Target, a transcription elongation factor from Polyangium (possibly a single domain of it): MPEKKTIERARQDQREGKAPSTQAGEFVREEIEHVKEGKHGVKNPKQAIAIALSKARRAGVSVPPPAPGKAKERTRRQAKRDLEKGKKEGPLRKKAA

Starting binder, a nanobody: EVQLVESGGGLVQPGGSLTLSCAASGFTFTDYLMAWYRQAPGKKRELVAGIVFGDVTFYADSVKGRFTISRDNAKNSVYLQMNSLRAEDTAVYYCAAQGFPGYPGGDEDYWGQGTLVTVSS

This is the structural model for those sequences.
Amino acid sequence: MPEKKTIERARQDQREGKAPSTQAGEFVREEIEHVKEGKHGVKNPKQAIAIALSKARRAGVSVPPPAPGKAKERTRRQAKRDLEKGKKEGPLRKKAA
Amino acid sequence: EVQLVESGGGLVQPGGSLTLSCAASGFTFTDYLMAWYRQAPGKKRELVAGIVFGDVTFYADSVKGRFTISRDNAKNSVYLQMNSLRAEDTAVYYCAAQGFPGYPGGDEDYWGQGTLVTVSS
Repeated sequence: MPEKKTIERARQDQREGKAPSTQAGEFVREEIEHVKEGKHGVKNPKQAIAIALSKARRAGVSVPPPAPGKAKERTRRQAKRDLEKGKKEGPLRKKAA
Repeated sequence: EVQLVESGGGLVQPGGSLTLSCAASGFTFTDYLMAWYRQAPGKKRELVAGIVFGDVTFYADSVKGRFTISRDNAKNSVYLQMNSLRAEDTAVYYCAAQGFPGYPGGDEDYWGQGTLVTVSS
């Protein structure tokens, strides 16, 4: 679960017009801190970053899914599901006008 | 063609400093996790430092506070500033561009040829 300060930092990034990748970076920062606080250190950064990206999308950060042919279709579908959940329920979602 | 070319390795005394550089070409540099790994004789290759989107950086515990990763997107280059070097930092250092699931860069990893750093009295 993302910490409240991560959500607040990402929301501020949105207000400043920063890219979705910058907003998602806040979640990567949190995920790296969680791994460091455990006994393992940062040994599998790709997995940590993938988890953080999924959390960011579910929170409402609009990082697009990989283009067709750039990733396996299962990976593309998971990214789309995360984005739809973020649009529906995410604390960073854009509300209809 | 993807290329990663490391430079800056050499012989240095304990307590000394070195800056490693990695010049990247043939891919969209900002779509990847850019990382430095090292491998000492008889040991497994280990992550030293990484930098990813949003300029988020991370380090192995053994180098934290002594090493700094950075990048210059205009030059497609990644740097590793190594300070307070110790004998146990002796290794071949590799630059890597690593893709990860769910991000535009794809799943492939690319590796440089390595640059040797020797820390010796």

The site is mostly helical. Target Ser21, Ala24, Gly25, Val28, Ile32, Pro45, Ile49 and Leu53 form a largely nonpolar surface, accompanied by the basic Arg29, Lys46 and Arg57 and a loop running from Val63 to Lys72. Numbering is sequential along each chain and follows no antibody scheme. All structures and binding effects here are computed, not measured. Each step edits the parent, the best design so far.

Step 1, Gly99Ser/Pro104Met, raises predicted affinity and becomes the parent. Both edits lie in CDR3. Ser99 keeps glycine's backbone hydrogen bond to target Lys46, while position 104 trades a glancing contact with target Lys70 for one with Pro65. These contacts do not explain the gain, though replacing a glycine and a proline may change the loop's preferred shape.

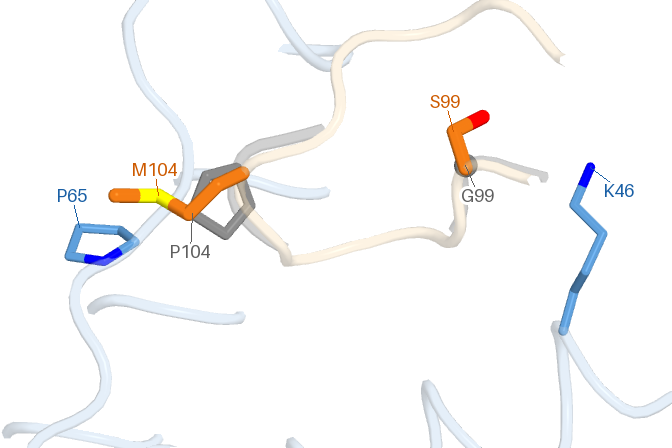
Gly99Ser/Pro104Met near target Lys46 and Pro65, with old side chains gray, new ones orange and target residues blue. In every panel, a dashed line is a polar contact in that particular model; only those that persist from model to model count as bonds in the text.

Step 2, Gln98Asp/Tyr103His, is predicted to be damaging. In CDR3, Asp98 forms a salt bridge with target Lys46, but His103 lies against target Lys70 and Ala71, whereas tyrosine covered Leu53 and Val63. The binder shifts and loses other nonpolar contacts, which the new charge pair apparently cannot offset. The parent stays.

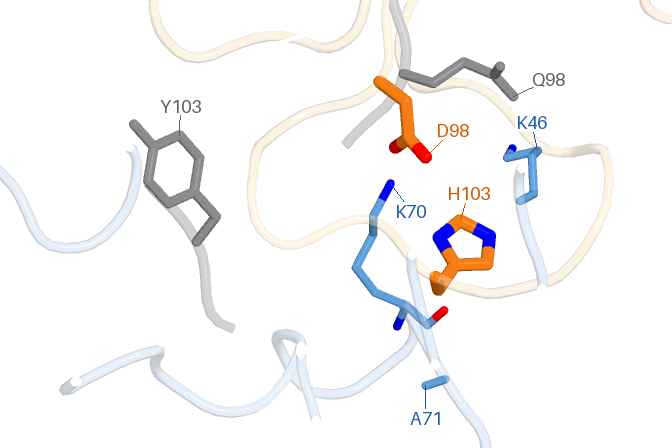
Gln98Asp/Tyr103His with target Lys46, Lys70 and Ala71, the parent overlaid on the new pose.

Step 3, Phe53Ser/Asp107Glu, is expected to give a much weaker binder and is dropped. The parent's Phe53, in CDR2, spans target Ser21, Ala24, Gly25, Val28 and Ile49, while Asp107 in CDR3 only grazes target Lys70. The variant cannot be placed reliably. Losing the large nonpolar ring is a plausible cause, but the edits are not separated.

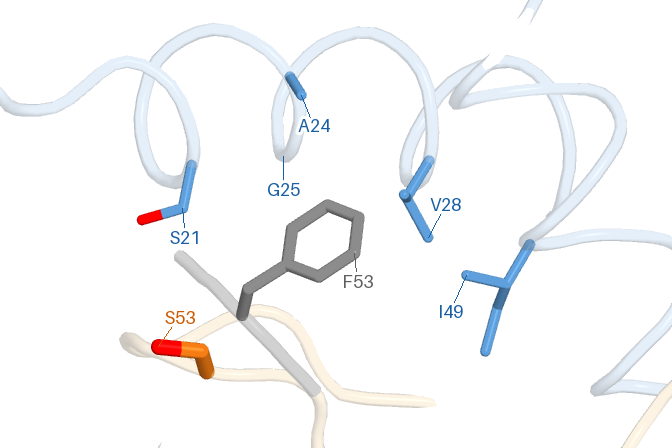
Phe53Ser laid onto the parent's pose, with target Ser21, Ala24, Gly25, Val28 and Ile49.

In step 4, Phe53His/Phe58Tyr/Gly106Gln, predicted affinity is far lower and the parent stands. Binder Phe58 in CDR2 normally rests on target Ile32, Val42 and Pro45, and Gly106 in CDR3 brushes target Lys70. No dependable pose emerges. Making two rings more polar may suit their nonpolar surroundings poorly.

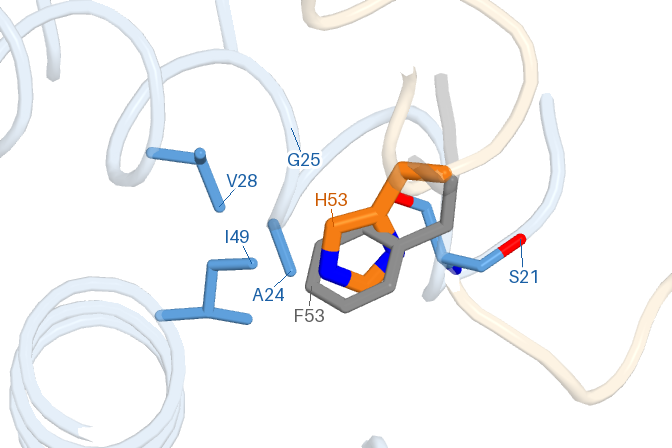
Phe53His laid onto the parent's pose, near target Ala24, Val28 and Ile49.

Step 5, Phe53Asn/Asp109Gln, lowers predicted affinity and is set aside. Asn53 replaces the ring's broad packing with a backbone hydrogen bond to target Thr22. In CDR3, neutral Gln109 gives up the salt bridge to target Lys46 and finds no lasting partner. Either loss could underlie the accompanying change of pose.

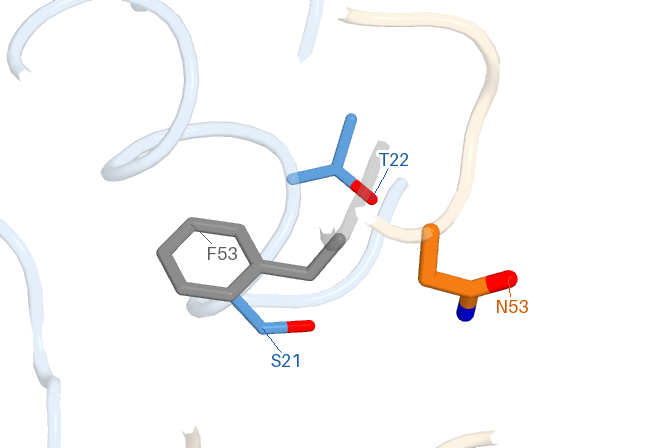
Phe53Asn with target Ser21 and Thr22, the parent overlaid on the new pose.

Step 6, Phe53Ile/Ser99Tyr/Tyr103Arg, is predicted to be severely damaging and is discarded. The binder moves, and Ile53 makes a backbone hydrogen bond to target Thr22. Tyr99 loses the bond to target Lys46 and meets Pro66 and Lys70. Arg103 holds no stable contact, perhaps because a positive charge is a poor substitute for tyrosine on a nonpolar patch with basic neighbours.

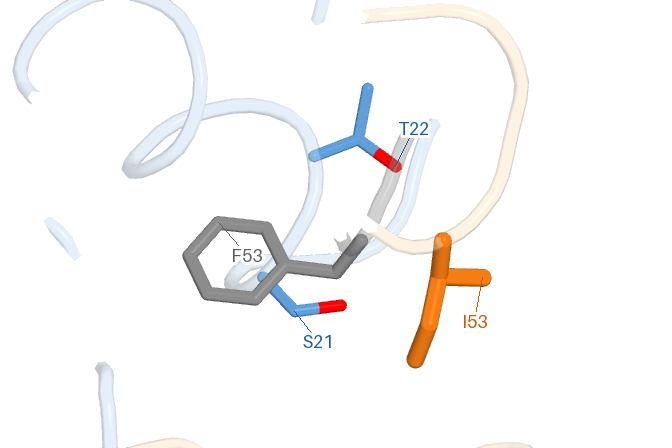
Phe53Ile with target Ser21 and Thr22, the parent overlaid on the new pose.

Step 7, Val56Ile, is expected to make a weaker binder, so valine stays. This CDR2 residue still meets target Gly25 and Val28 but loses Arg29, and framework Leu47 parts from target Val42. One extra carbon is enough to matter, suggesting a close fit against the helix.

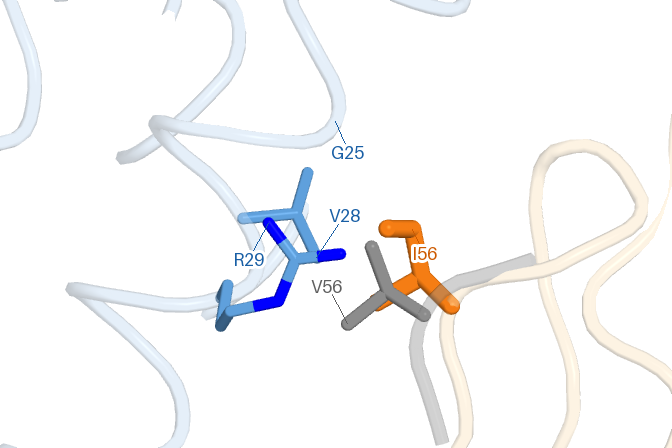
Val56Ile beside target Gly25, Val28 and Arg29.

Step 8, Phe100Pro, is predicted to be advantageous and gives the next parent. In CDR3, Pro100 keeps the contact with target Ile49 and loses the one with Lys46, against which binder Pro101 and Asp109 now settle. Binder Phe53 also reaches target Leu53. The aromatic ring appears dispensable here, and proline may hold the loop in a shape that seats its neighbours better.

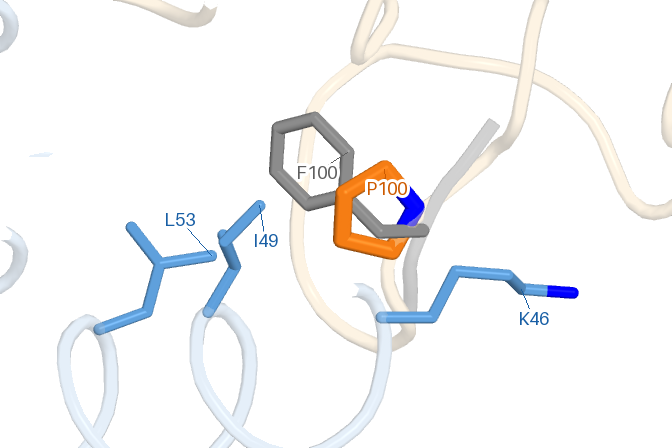
Phe100Pro with target Lys46, Ile49 and Leu53.

With step 9, Leu33Met, predicted affinity is lower and the parent is unchanged. Both side chains at this CDR1 position touch target Pro45 and Ile49. The cost may be indirect: despite some new contacts, binder Phe53, Pro101 and Tyr103 lose target Ile49, Lys46 and Val63, respectively.

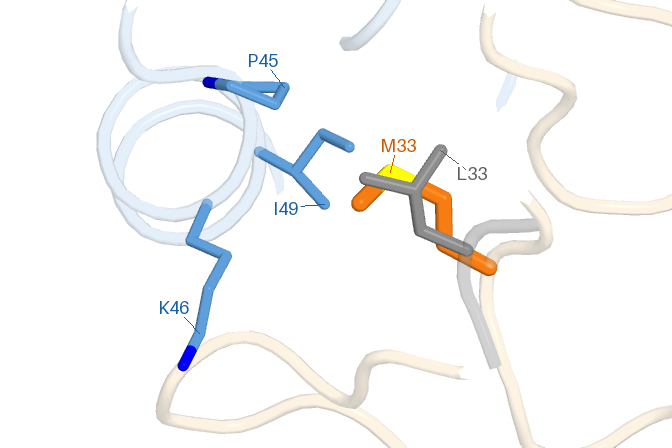
Leu33Met beside target Pro45, Lys46 and Ile49.

Step 10, Phe53Met/Gly106Ser, is expected to weaken binding and is not kept. Met53 retains target Ser21, Ala24, Val28 and Leu53 but lets go of Gly25 and Ile49, while Ser106 sits more firmly against target Lys70. A flexible methionine may fill this patch less well than the ring, although serine could also constrain CDR3 unfavorably.

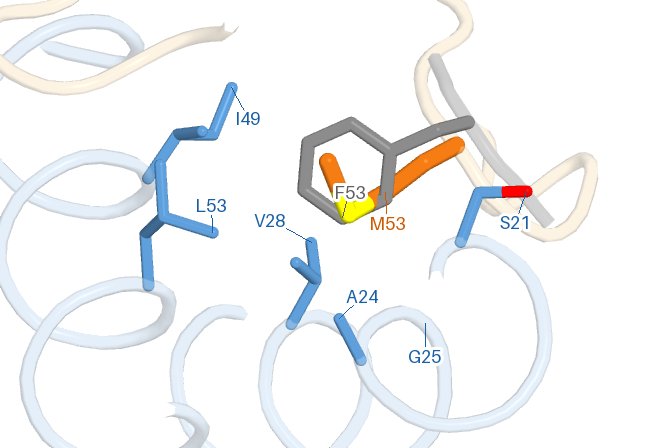
Phe53Met among target Ser21, Ala24, Gly25, Val28, Ile49 and Leu53.

Step 11, Gly105His/Asp107Glu, has lower predicted affinity and is dropped. CDR3 position 105 skims target Lys70 either way. In this parent, Asp107 shares a backbone-to-backbone hydrogen bond with Lys70, whereas Glu107 only brushes target Lys46, Lys70 and Thr75. The charge is unchanged, so side-chain length or loop shape is the likelier cause.

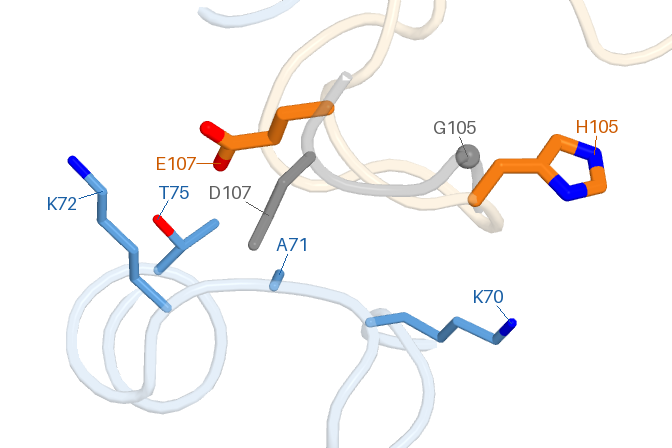
Gly105His/Asp107Glu near target Lys70, Ala71, Lys72 and Thr75.

Step 12, Phe29Ile/Leu33Met/Phe53Leu, is expected to give a stronger binder, and all three edits carry forward. CDR1 position 29 has no stable target contact before or after, and Met33 keeps target Pro45 but loses Ile49. Binder Leu53 covers less than the ring did, touching target Ser21, Ala24 and Leu53, but its neighbour Gly54 gains a backbone-to-backbone hydrogen bond with Ser21. The smaller side chain may let CDR2 approach the helix. Binder Tyr103 also exchanges target Val63 for Ile49. No single edit can take the credit, and Leu33Met alone is unfavorable in step 9.

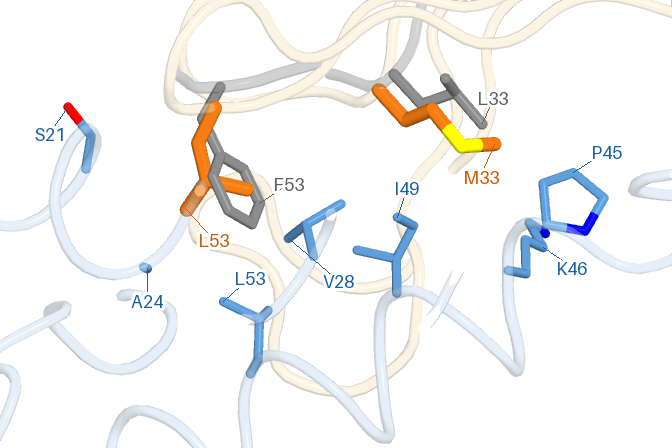
Phe53Leu and Leu33Met with target Ser21, Ala24, Pro45, Ile49 and Leu53.

Step 13, Leu53Tyr/Gly102Ala, sharply lowers predicted affinity, and the parent stays. Tyr53 keeps target Ser21 and Ala24 but reaches Val63 instead of Leu53, and binder Gly54 loses its hydrogen bond. Ala102 in CDR3 preserves the backbone bond to target Arg57. The contacts suggest that the bulkier tyrosine displaces CDR2, without ruling out a cost from alanine.

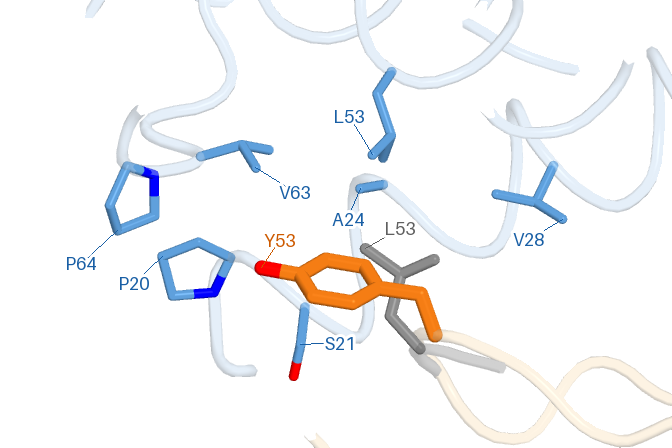
Binder Leu53Tyr with target Ser21, Ala24, Leu53 and Val63.

Step 14, Val56Trp/Gly106Leu/Asp109Tyr, is predicted to be very damaging and is discarded. With no trustworthy pose, only the parent's contacts offer clues. Tryptophan may crowd target Gly25, Val28 and Arg29, leucine adds bulk beside target Pro66, Lys70 and Ala71, and tyrosine cannot form the salt bridge to target Lys46.

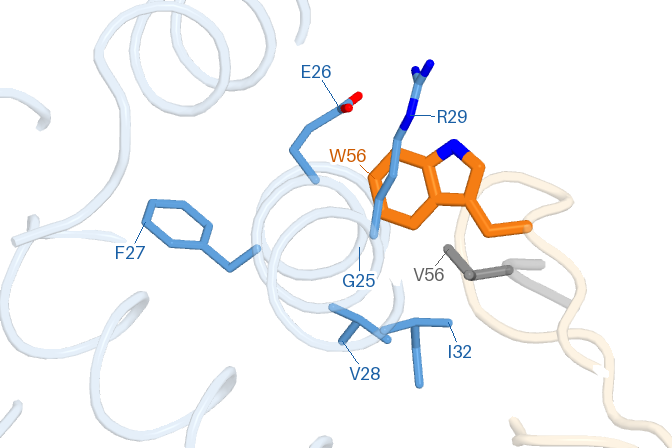
Val56Trp laid onto the parent's pose, near target Gly25, Val28, Arg29 and Ile32.

Step 15, Val56Ala/Pro101Leu/Gly102Ala, is expected to yield a far weaker binder and is not kept. Its placement on the target is uncertain. Alanine offers less surface to the helix than Val56, and the other edits may reshape the CDR3 stretch where Pro101 meets target Ala50 and Gly102 bonds to target Arg57.

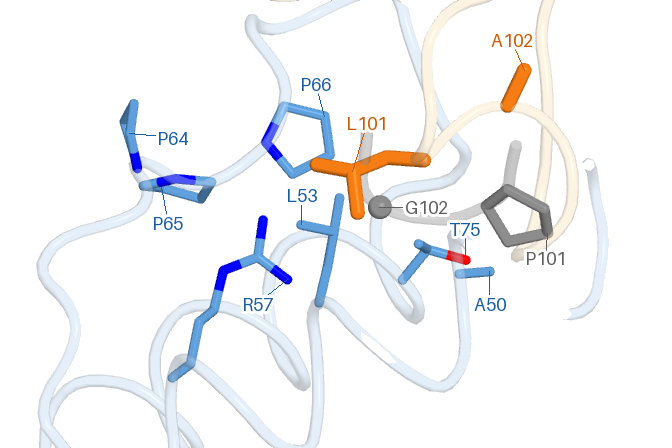
Pro101Leu/Gly102Ala laid onto the parent's pose, near target Ala50, Leu53 and Arg57.

For step 16, Leu53Met/Gly54Ala/Asp107Lys, predicted affinity is much lower and the parent stands. Met53 keeps leucine's contacts and adds target Val28, but Ala54 loses the backbone bond to target Ser21. Lys107 lies against target Lys70 and Ala71 without aspartate's hydrogen bonds to the backbones of Lys70 and Lys72. The lost bonds and a positive charge among lysines probably both contribute.

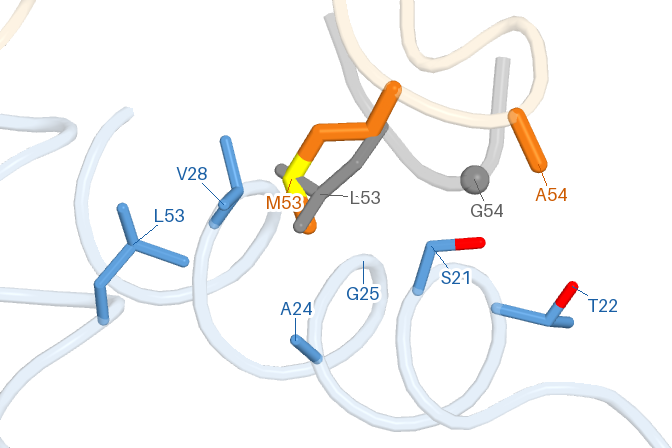
Binder Leu53Met/Gly54Ala with target Ser21, Thr22, Ala24, Val28 and Leu53.

Step 17, Pro100Trp, is predicted to be strongly damaging, so proline stays. Trp100 rests on target Leu53 instead of Lys46 and Ile49. Binder Tyr103 loses target Ile49 and Leu53, and Gly54 loses its bond to target Ser21. The large indole seems to intrude on the tyrosine's place and disturb CDR2 as well.

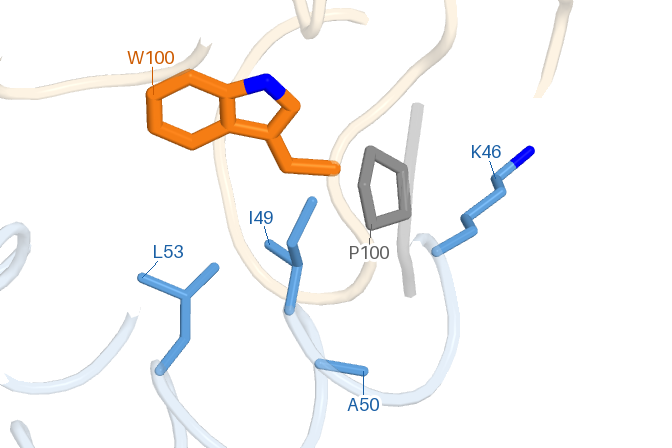
Pro100Trp with target Lys46, Ile49, Ala50 and Leu53.

The best design overall is the one from step 12: EVQLVESGGGLVQPGGSLTLSCAASGFTITDYMMAWYRQAPGKKRELVAGIVLGDVTFYADSVKGRFTISRDNAKNSVYLQMNSLRAEDTAVYYCAAQSPPGYMGGDEDYWGQGTLVTVSS

It carries Phe29Ile/Leu33Met/Phe53Leu/Gly99Ser/Phe100Pro/Pro104Met. Its predicted affinity is much higher than that of the starting nanobody, and its interface is modelled with moderate confidence.

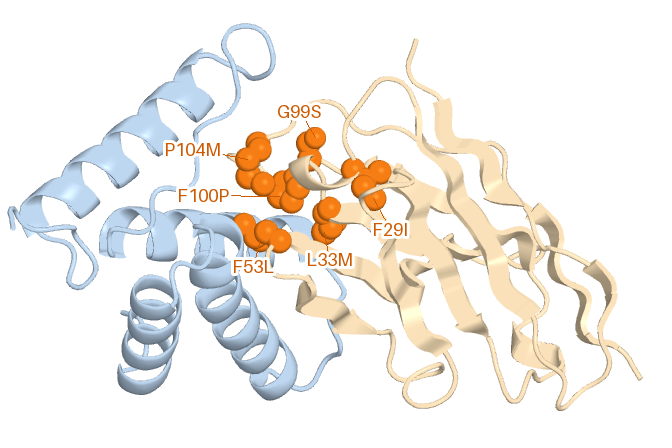
The whole final complex, with the target pale blue, the binder pale orange and side chains that differ from the start as orange spheres.

Against this target, the predictions favor closely fitted nonpolar side chains on the helices. In CDR2, that means leucine at 53, glycine at 54 for the backbone bond to target Ser21, valine at 56, where even isoleucine costs, and phenylalanine at 58. Binder Met33, Leu47 and Val52 extend the cover over target Pro45 and Ile49. Serine, histidine, asparagine, isoleucine, methionine and tyrosine at binder position 53 all appear in poorer designs, though no residue there, leucine included, is tested alone.

In CDR3, the predictions favor proline over phenylalanine or tryptophan at 100, a preference shown by single edits. On the weaker evidence of combined edits, they also favor keeping Pro101 on target Ala50, Gly102 bonded to target Arg57, Tyr103 on target Ile49 and Leu53, Asp107 at the target's Lys70 to Lys72 backbone, and Asp109 paired with target Lys46. They argue against added bulk at binder positions 54, 56 and 100, more polar replacements on the nonpolar surface, and giving up either aspartate beside the target's lysines.